Fitting a Minibinder to the YcgL Domain of Noc_2718

A methionine on a β-strand, its flexible, oily side chain surrounded by hydrophobic binder residues, marks the site considered here. It belongs to the target, the YcgL domain of the putative HAD-like hydrolase Noc_2718 from Nitrosococcus oceani.

Target sequence: QSCAIYRSCKRNDSYLYVESQDDFSRVPGKLLEMLGKLEFVMRLELRPEISLAQANTREVMQMLREKGYFLQLSSREYRRS

Starting 80-residue minibinder: PSDLELIFGSPYFKSVLKIFFTPSQLIIVDRMQKRVLRGEEPSESDKQKIRKNLTSFMDYFNANFGELLAQAKKEYAARQ

Backbone model:
């Protein structure tokens, strides 16, 4: 499963995963509005064995297939550390 | 600066690290990076604490070293 990952300039340490670079057509407009300007971070080939910081990789792969995006919010993680 | 110094100091690379490592794990990564820049091996204890995430990150890092370095050099030049 290919994905492209973007960082929100407006919401520190929030990341948006989409199926392919520059394709936000499946992302809800209100979510894009909340995130503001997006900065490209990386392309990543997801496999079930990959360990991500704050996300279950199988869940990310499922969400990308089903909804076309996955949102990783980091504000709760910052408060816990 | 060495290639690793450029990469480790790159804002782009720091964003990549946040995909693979939690804030608490990033503290360990920072310690490991400082040792590597001094020519030292990261401790076995530190490596084991973050083994799965480190493995995933190292696979990405090794596969994309050229791109990471190129971006870090571009960022460094822009700040001079």
């Amino acid at each position: 499963q290919s994905c492209a990952i973007y960082r929100s300039c407006k919401r520190n340490d929030s990341y948006l995963y989409v199926e392919s670079q520059d394709d936000f057509s499946r992302v809800p407009g209100k979510l894009l509005e909340m995130l503001g300007k997006l900065e490209f971070v990386m392309r990543l080939e997801l496999r079930p064995e990959i360990s991500l910081a704050q996300a279950n990789t199988r869940e990310v792969m499922q969400m990308l297939r089903e909804k076309g995006y996955f949102l990783q919010l980091s504000s709760r993680e910052y408060r816990r550390s | 600066p060495s290639d690793l110094e450029l990469i480790f100091g790159s804002p782009y690379f720091k964003s990549v690290l946040k995909i693979f490592f939690t804030p608490s794990q990033l503290i360990i990564v920072d310690r490991m990076q400082k040792r590597v820049l001094r020519g030292e091996e990261p401790s076995e204890s530190d490596k084991q604490k973050i083994r799965k995430n480190l493995t995933s990150f190292m696979d990405y890092f090794n596969a994309n070293f050229g791109e990471l370095l190129a971006q870090a050099k571009k960022e460094y030049a822009a700040r001079q």

That methionine, target M42, meets binder V16, I19 and F20 from helix 2 and Y60 from helix 4. Each variant alters the working design, meaning the best one so far. Every structure and every effect on binding is computed, not measured.

1. The first change is K18W in helix 2, where the lysine rests against target D13 and Y15 and forms a salt bridge with the aspartate. The modelled interaction gets weaker, so K18 stays. Tryptophan only grazes target Y15, A53 and Q54. It probably gives up a useful charge without finding a snug place for its ring.

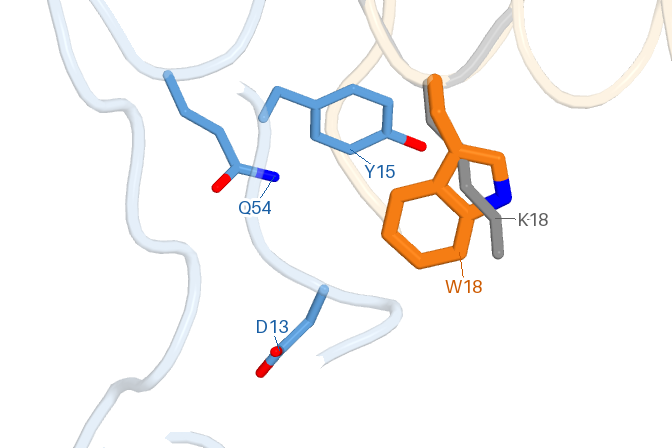
K18W beside target D13, Y15 and Q54, with the old side chain gray, the new one orange and target residues blue. These views use one predicted model apiece and draw its polar contacts as dashes; the text counts only contacts that most of the models share.

2. Q71N shortens a helix 4 glutamine that has no lasting contact with the target. Predicted binding is about the same, and the change is dropped. Asparagine makes no lasting contact either, and contacts shift elsewhere to little net effect.

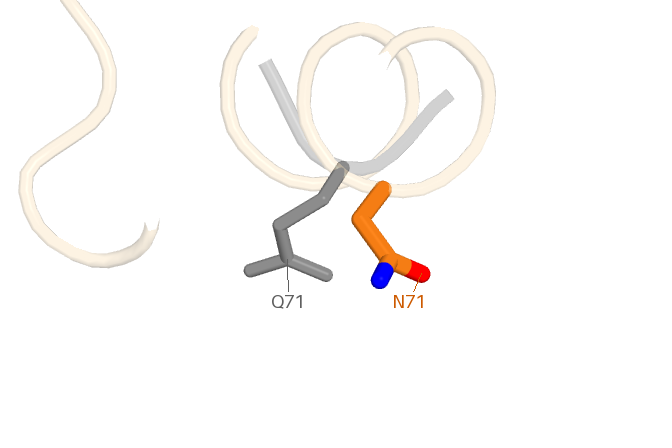
Q71N, with no target residue close enough to draw.

3. In helix 1, G9R replaces a glycine that does not engage the target. The modelled interaction holds steady, and G9 remains. Binder S15 gains a hydrogen bond to target R7, but the new arginine finds no partner, which may explain the result.

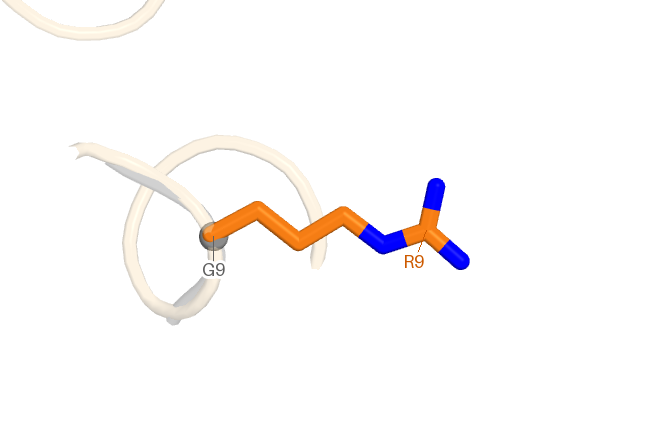
G9R, shown without any nearby target residue.

4. S15N alters a helix 2 serine that lies against target V41. The modelled interaction gets stronger, and N15 enters the working design. Asparagine only brushes target R7, E39 and V41, while binder Y12 loses its packing against target V41 and binder K18 loses its salt bridge. These contacts do not explain the gain.

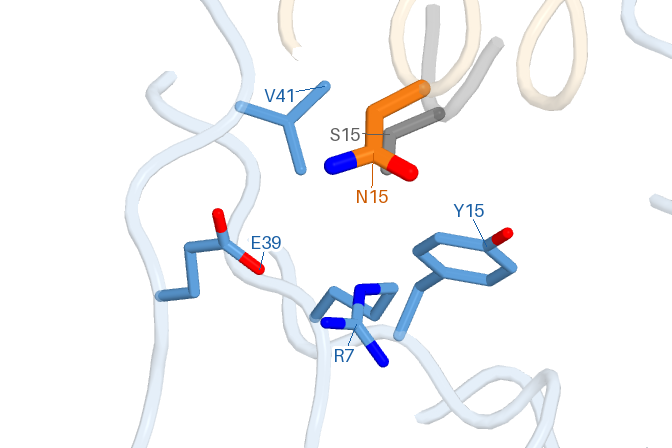
S15N with target R7, Y15, E39 and V41.

5. V16I adds a carbon to a helix 2 valine that contacts target M42. The result is a slightly stronger modelled interaction, and I16 is carried forward. Isoleucine keeps that contact, and binder F20 now reaches target L44. The larger side chain plausibly fills this hydrophobic patch a little better.

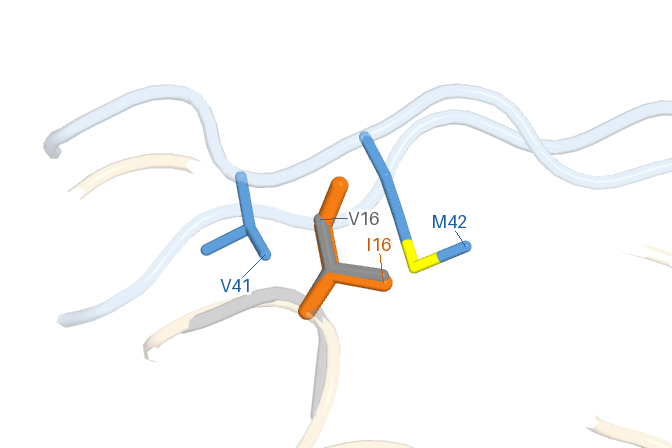
V16I next to target V41 and M42.

6. I16Y exchanges that isoleucine, seated against target M42, for tyrosine. The modelled interaction becomes far weaker, so I16 stays. Tyrosine touches target V41 and M42, and polar contacts return at binder Y12 and K18, but binder F20 leaves target L44. Since valine and isoleucine both fare better, the ring is probably too bulky, or its hydroxyl too polar, for this spot.

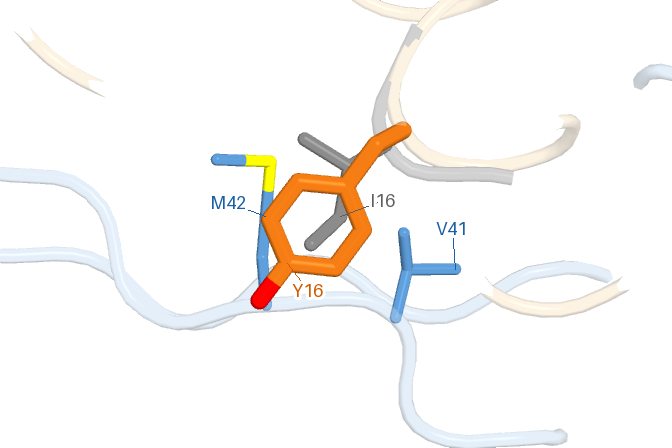
I16Y next to target V41 and M42.

7. K34R swaps one positive side chain for another in helix 3, where the lysine has no steady target partner. Predicted binding hardly moves, and K34 is retained. Arginine has no partner either. Binder F20 again leaves target L44, suggesting that this loss alone cannot account for the large effect of I16Y.

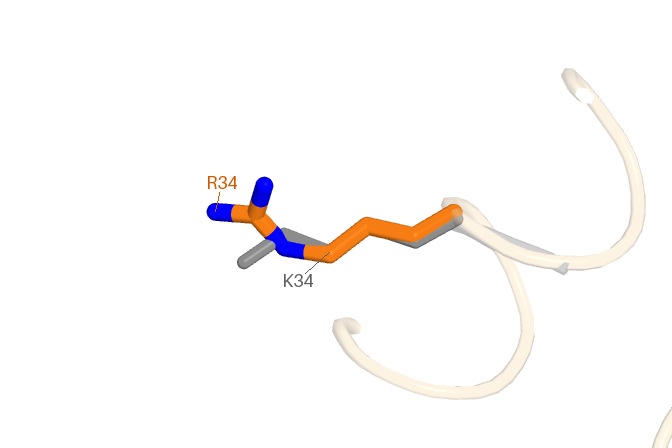
K34R, with no target residue in drawing range.

8. S43K replaces a binder loop serine that makes no sustained target contact. With the modelled interaction essentially unchanged, S43 stays. Lysine is likewise unengaged, and a new hydrogen bond from binder N15 to target E39 brings no evident net benefit.

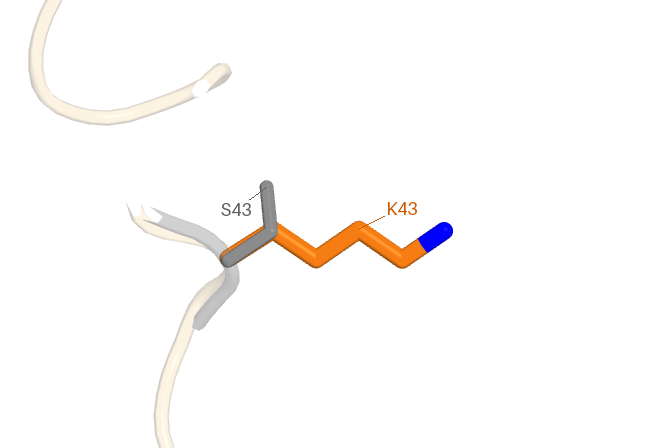
S43K, with no target residue near enough to show.

9. K18I changes the helix 2 lysine, which in the working design only skims target Y15 and A53. The modelled interaction weakens, and lysine is kept. Isoleucine skims the same residues. There is no steady salt bridge to lose this time, but the results for both hydrophobic replacements suggest that a flexible, positive side chain suits the neighborhood of target D13.

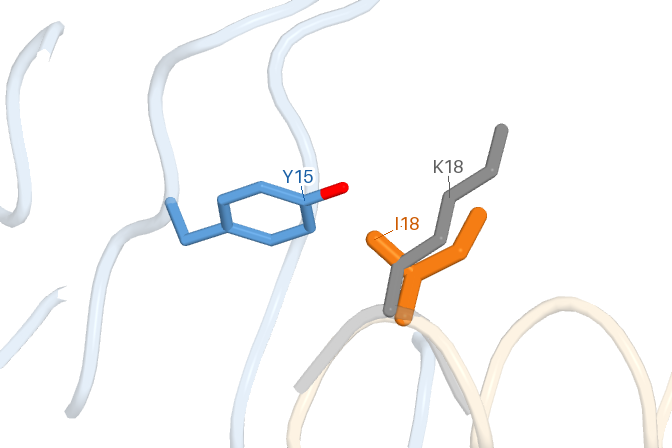
K18I beside target Y15.

10. T22I alters a binder loop threonine that rests on target A53. The modelled interaction is about as strong as before, so T22 remains. Isoleucine contacts both target A53 and Q54, and binder N53 gains a hydrogen bond to the backbone of target L52. The added packing may be too peripheral to matter.

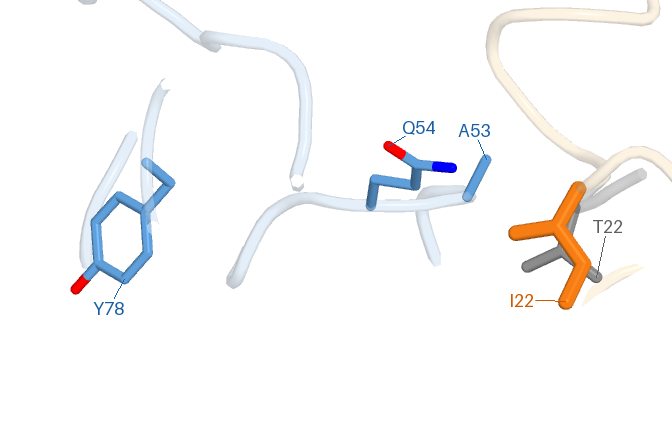
T22I with target A53, Q54 and Y78.

11. N53Q lengthens a helix 4 asparagine in light contact with target S51, L52 and A53. Little happens to predicted binding, and the change is set aside. Glutamine grazes only target S51, so neither amide appears to bear much load.

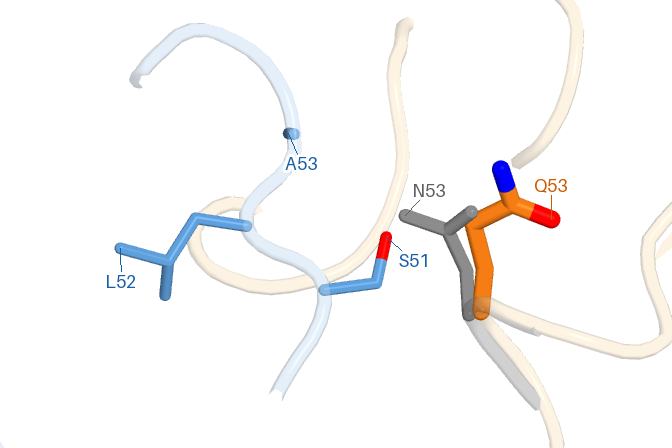
N53Q near target S51, L52 and A53.

12. Y12R replaces a helix 2 tyrosine that now makes only glancing contact with target V41. The modelled interaction strengthens, and R12 joins the working design. Arginine hydrogen-bonds to the backbone of target V41, binder N15 settles against that valine, and binder K18 regains its salt bridge with target D13. Helix 2 may be better seated overall.

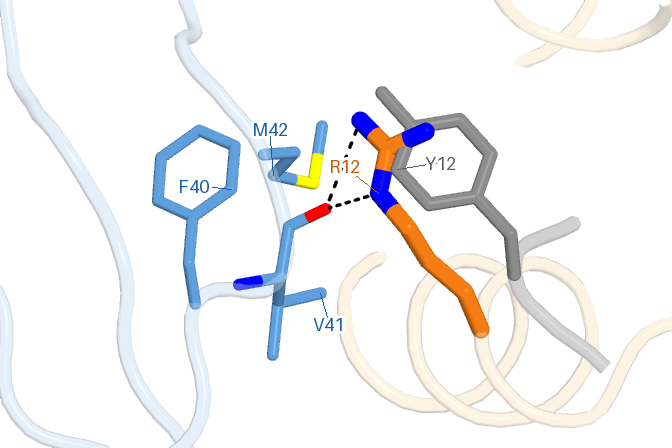
Y12R alongside target F40, V41 and M42.

13. N15P substitutes proline for the helix 2 asparagine lying against target V41. A slightly weaker modelled interaction follows, and N15 stays. Proline contacts target R7, Y15 and V41, and its backbone hydrogen-bonds to that tyrosine. Binder R12 trades its bond to the target backbone for a salt bridge with target E39. Proline lacks a backbone NH, so strain in the helix may outweigh the added contacts.

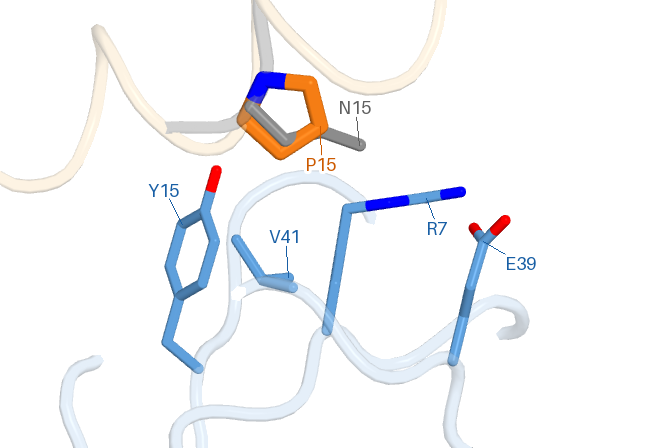
N15P among target R7, Y15, E39 and V41.

14. R12F removes the arginine that bonds to the backbone of target V41. The modelled interaction stays level, and R12 is retained. Phenylalanine has no stable target contact, and binder K18 loses its salt bridge. Neither polar link therefore seems essential, and the contacts leave unexplained why tyrosine does less well here.

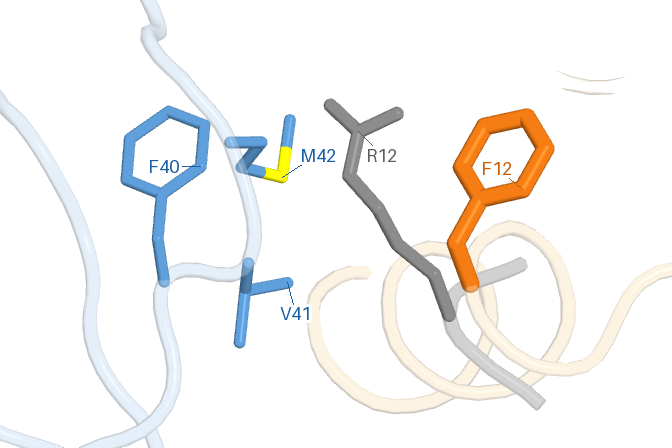
R12F alongside target F40, V41 and M42.

15. N15E puts a negative charge where the binder's asparagine meets target V41. Predicted binding is much the same, so N15 remains. Glutamate lies against target R7 and V41 and hydrogen-bonds to target Y15. The cost of stripping water from its charge may offset these contacts.

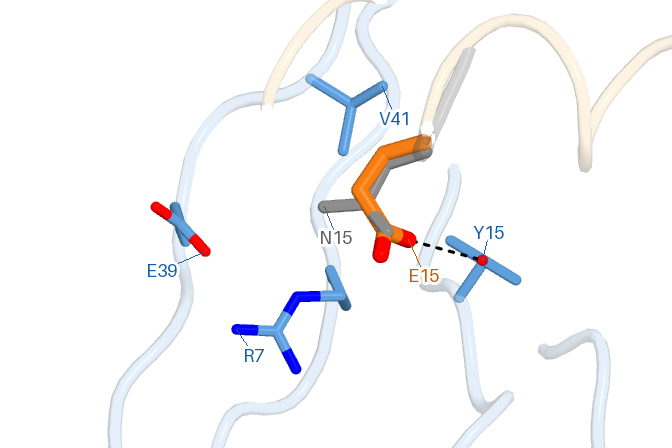
N15E among target R7, Y15, E39 and V41.

The best design overall carries S15N, V16I and Y12R. Its interface is predicted with confidence, and its modelled interaction is far stronger than that of the starting design.

Final sequence: PSDLELIFGSPRFKNILKIFFTPSQLIIVDRMQKRVLRGEEPSESDKQKIRKNLTSFMDYFNANFGELLAQAKKEYAARQ

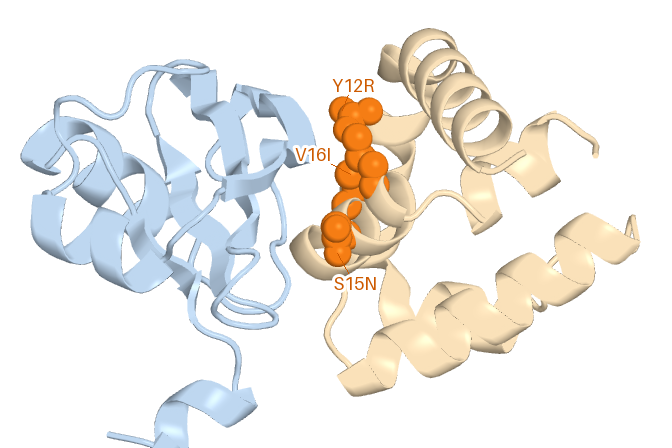
The final complex, with the target pale blue, the binder pale orange and side chains that differ from the start as orange spheres.

The predictions favor a binder that surrounds target M42 with hydrophobic side chains, here I16, I19, F20 and Y60. Binder I19 also contacts target I5 and Y15 and shares a backbone hydrogen bond with target A53, while binder S56 rests on target I50 and bonds to the backbone of target S51. Of these binder positions only 16 is varied, and it does best with isoleucine, followed closely by valine.

Around this core, the predictions favor asparagine or glutamate at binder position 15, arginine or phenylalanine at 12, and lysine at 18, with threonine and isoleucine serving equally at 22. They show no gain from the changes tried away from the interface. They argue against tryptophan or isoleucine at 18, mildly against proline at 15, and most strongly against tyrosine at 16.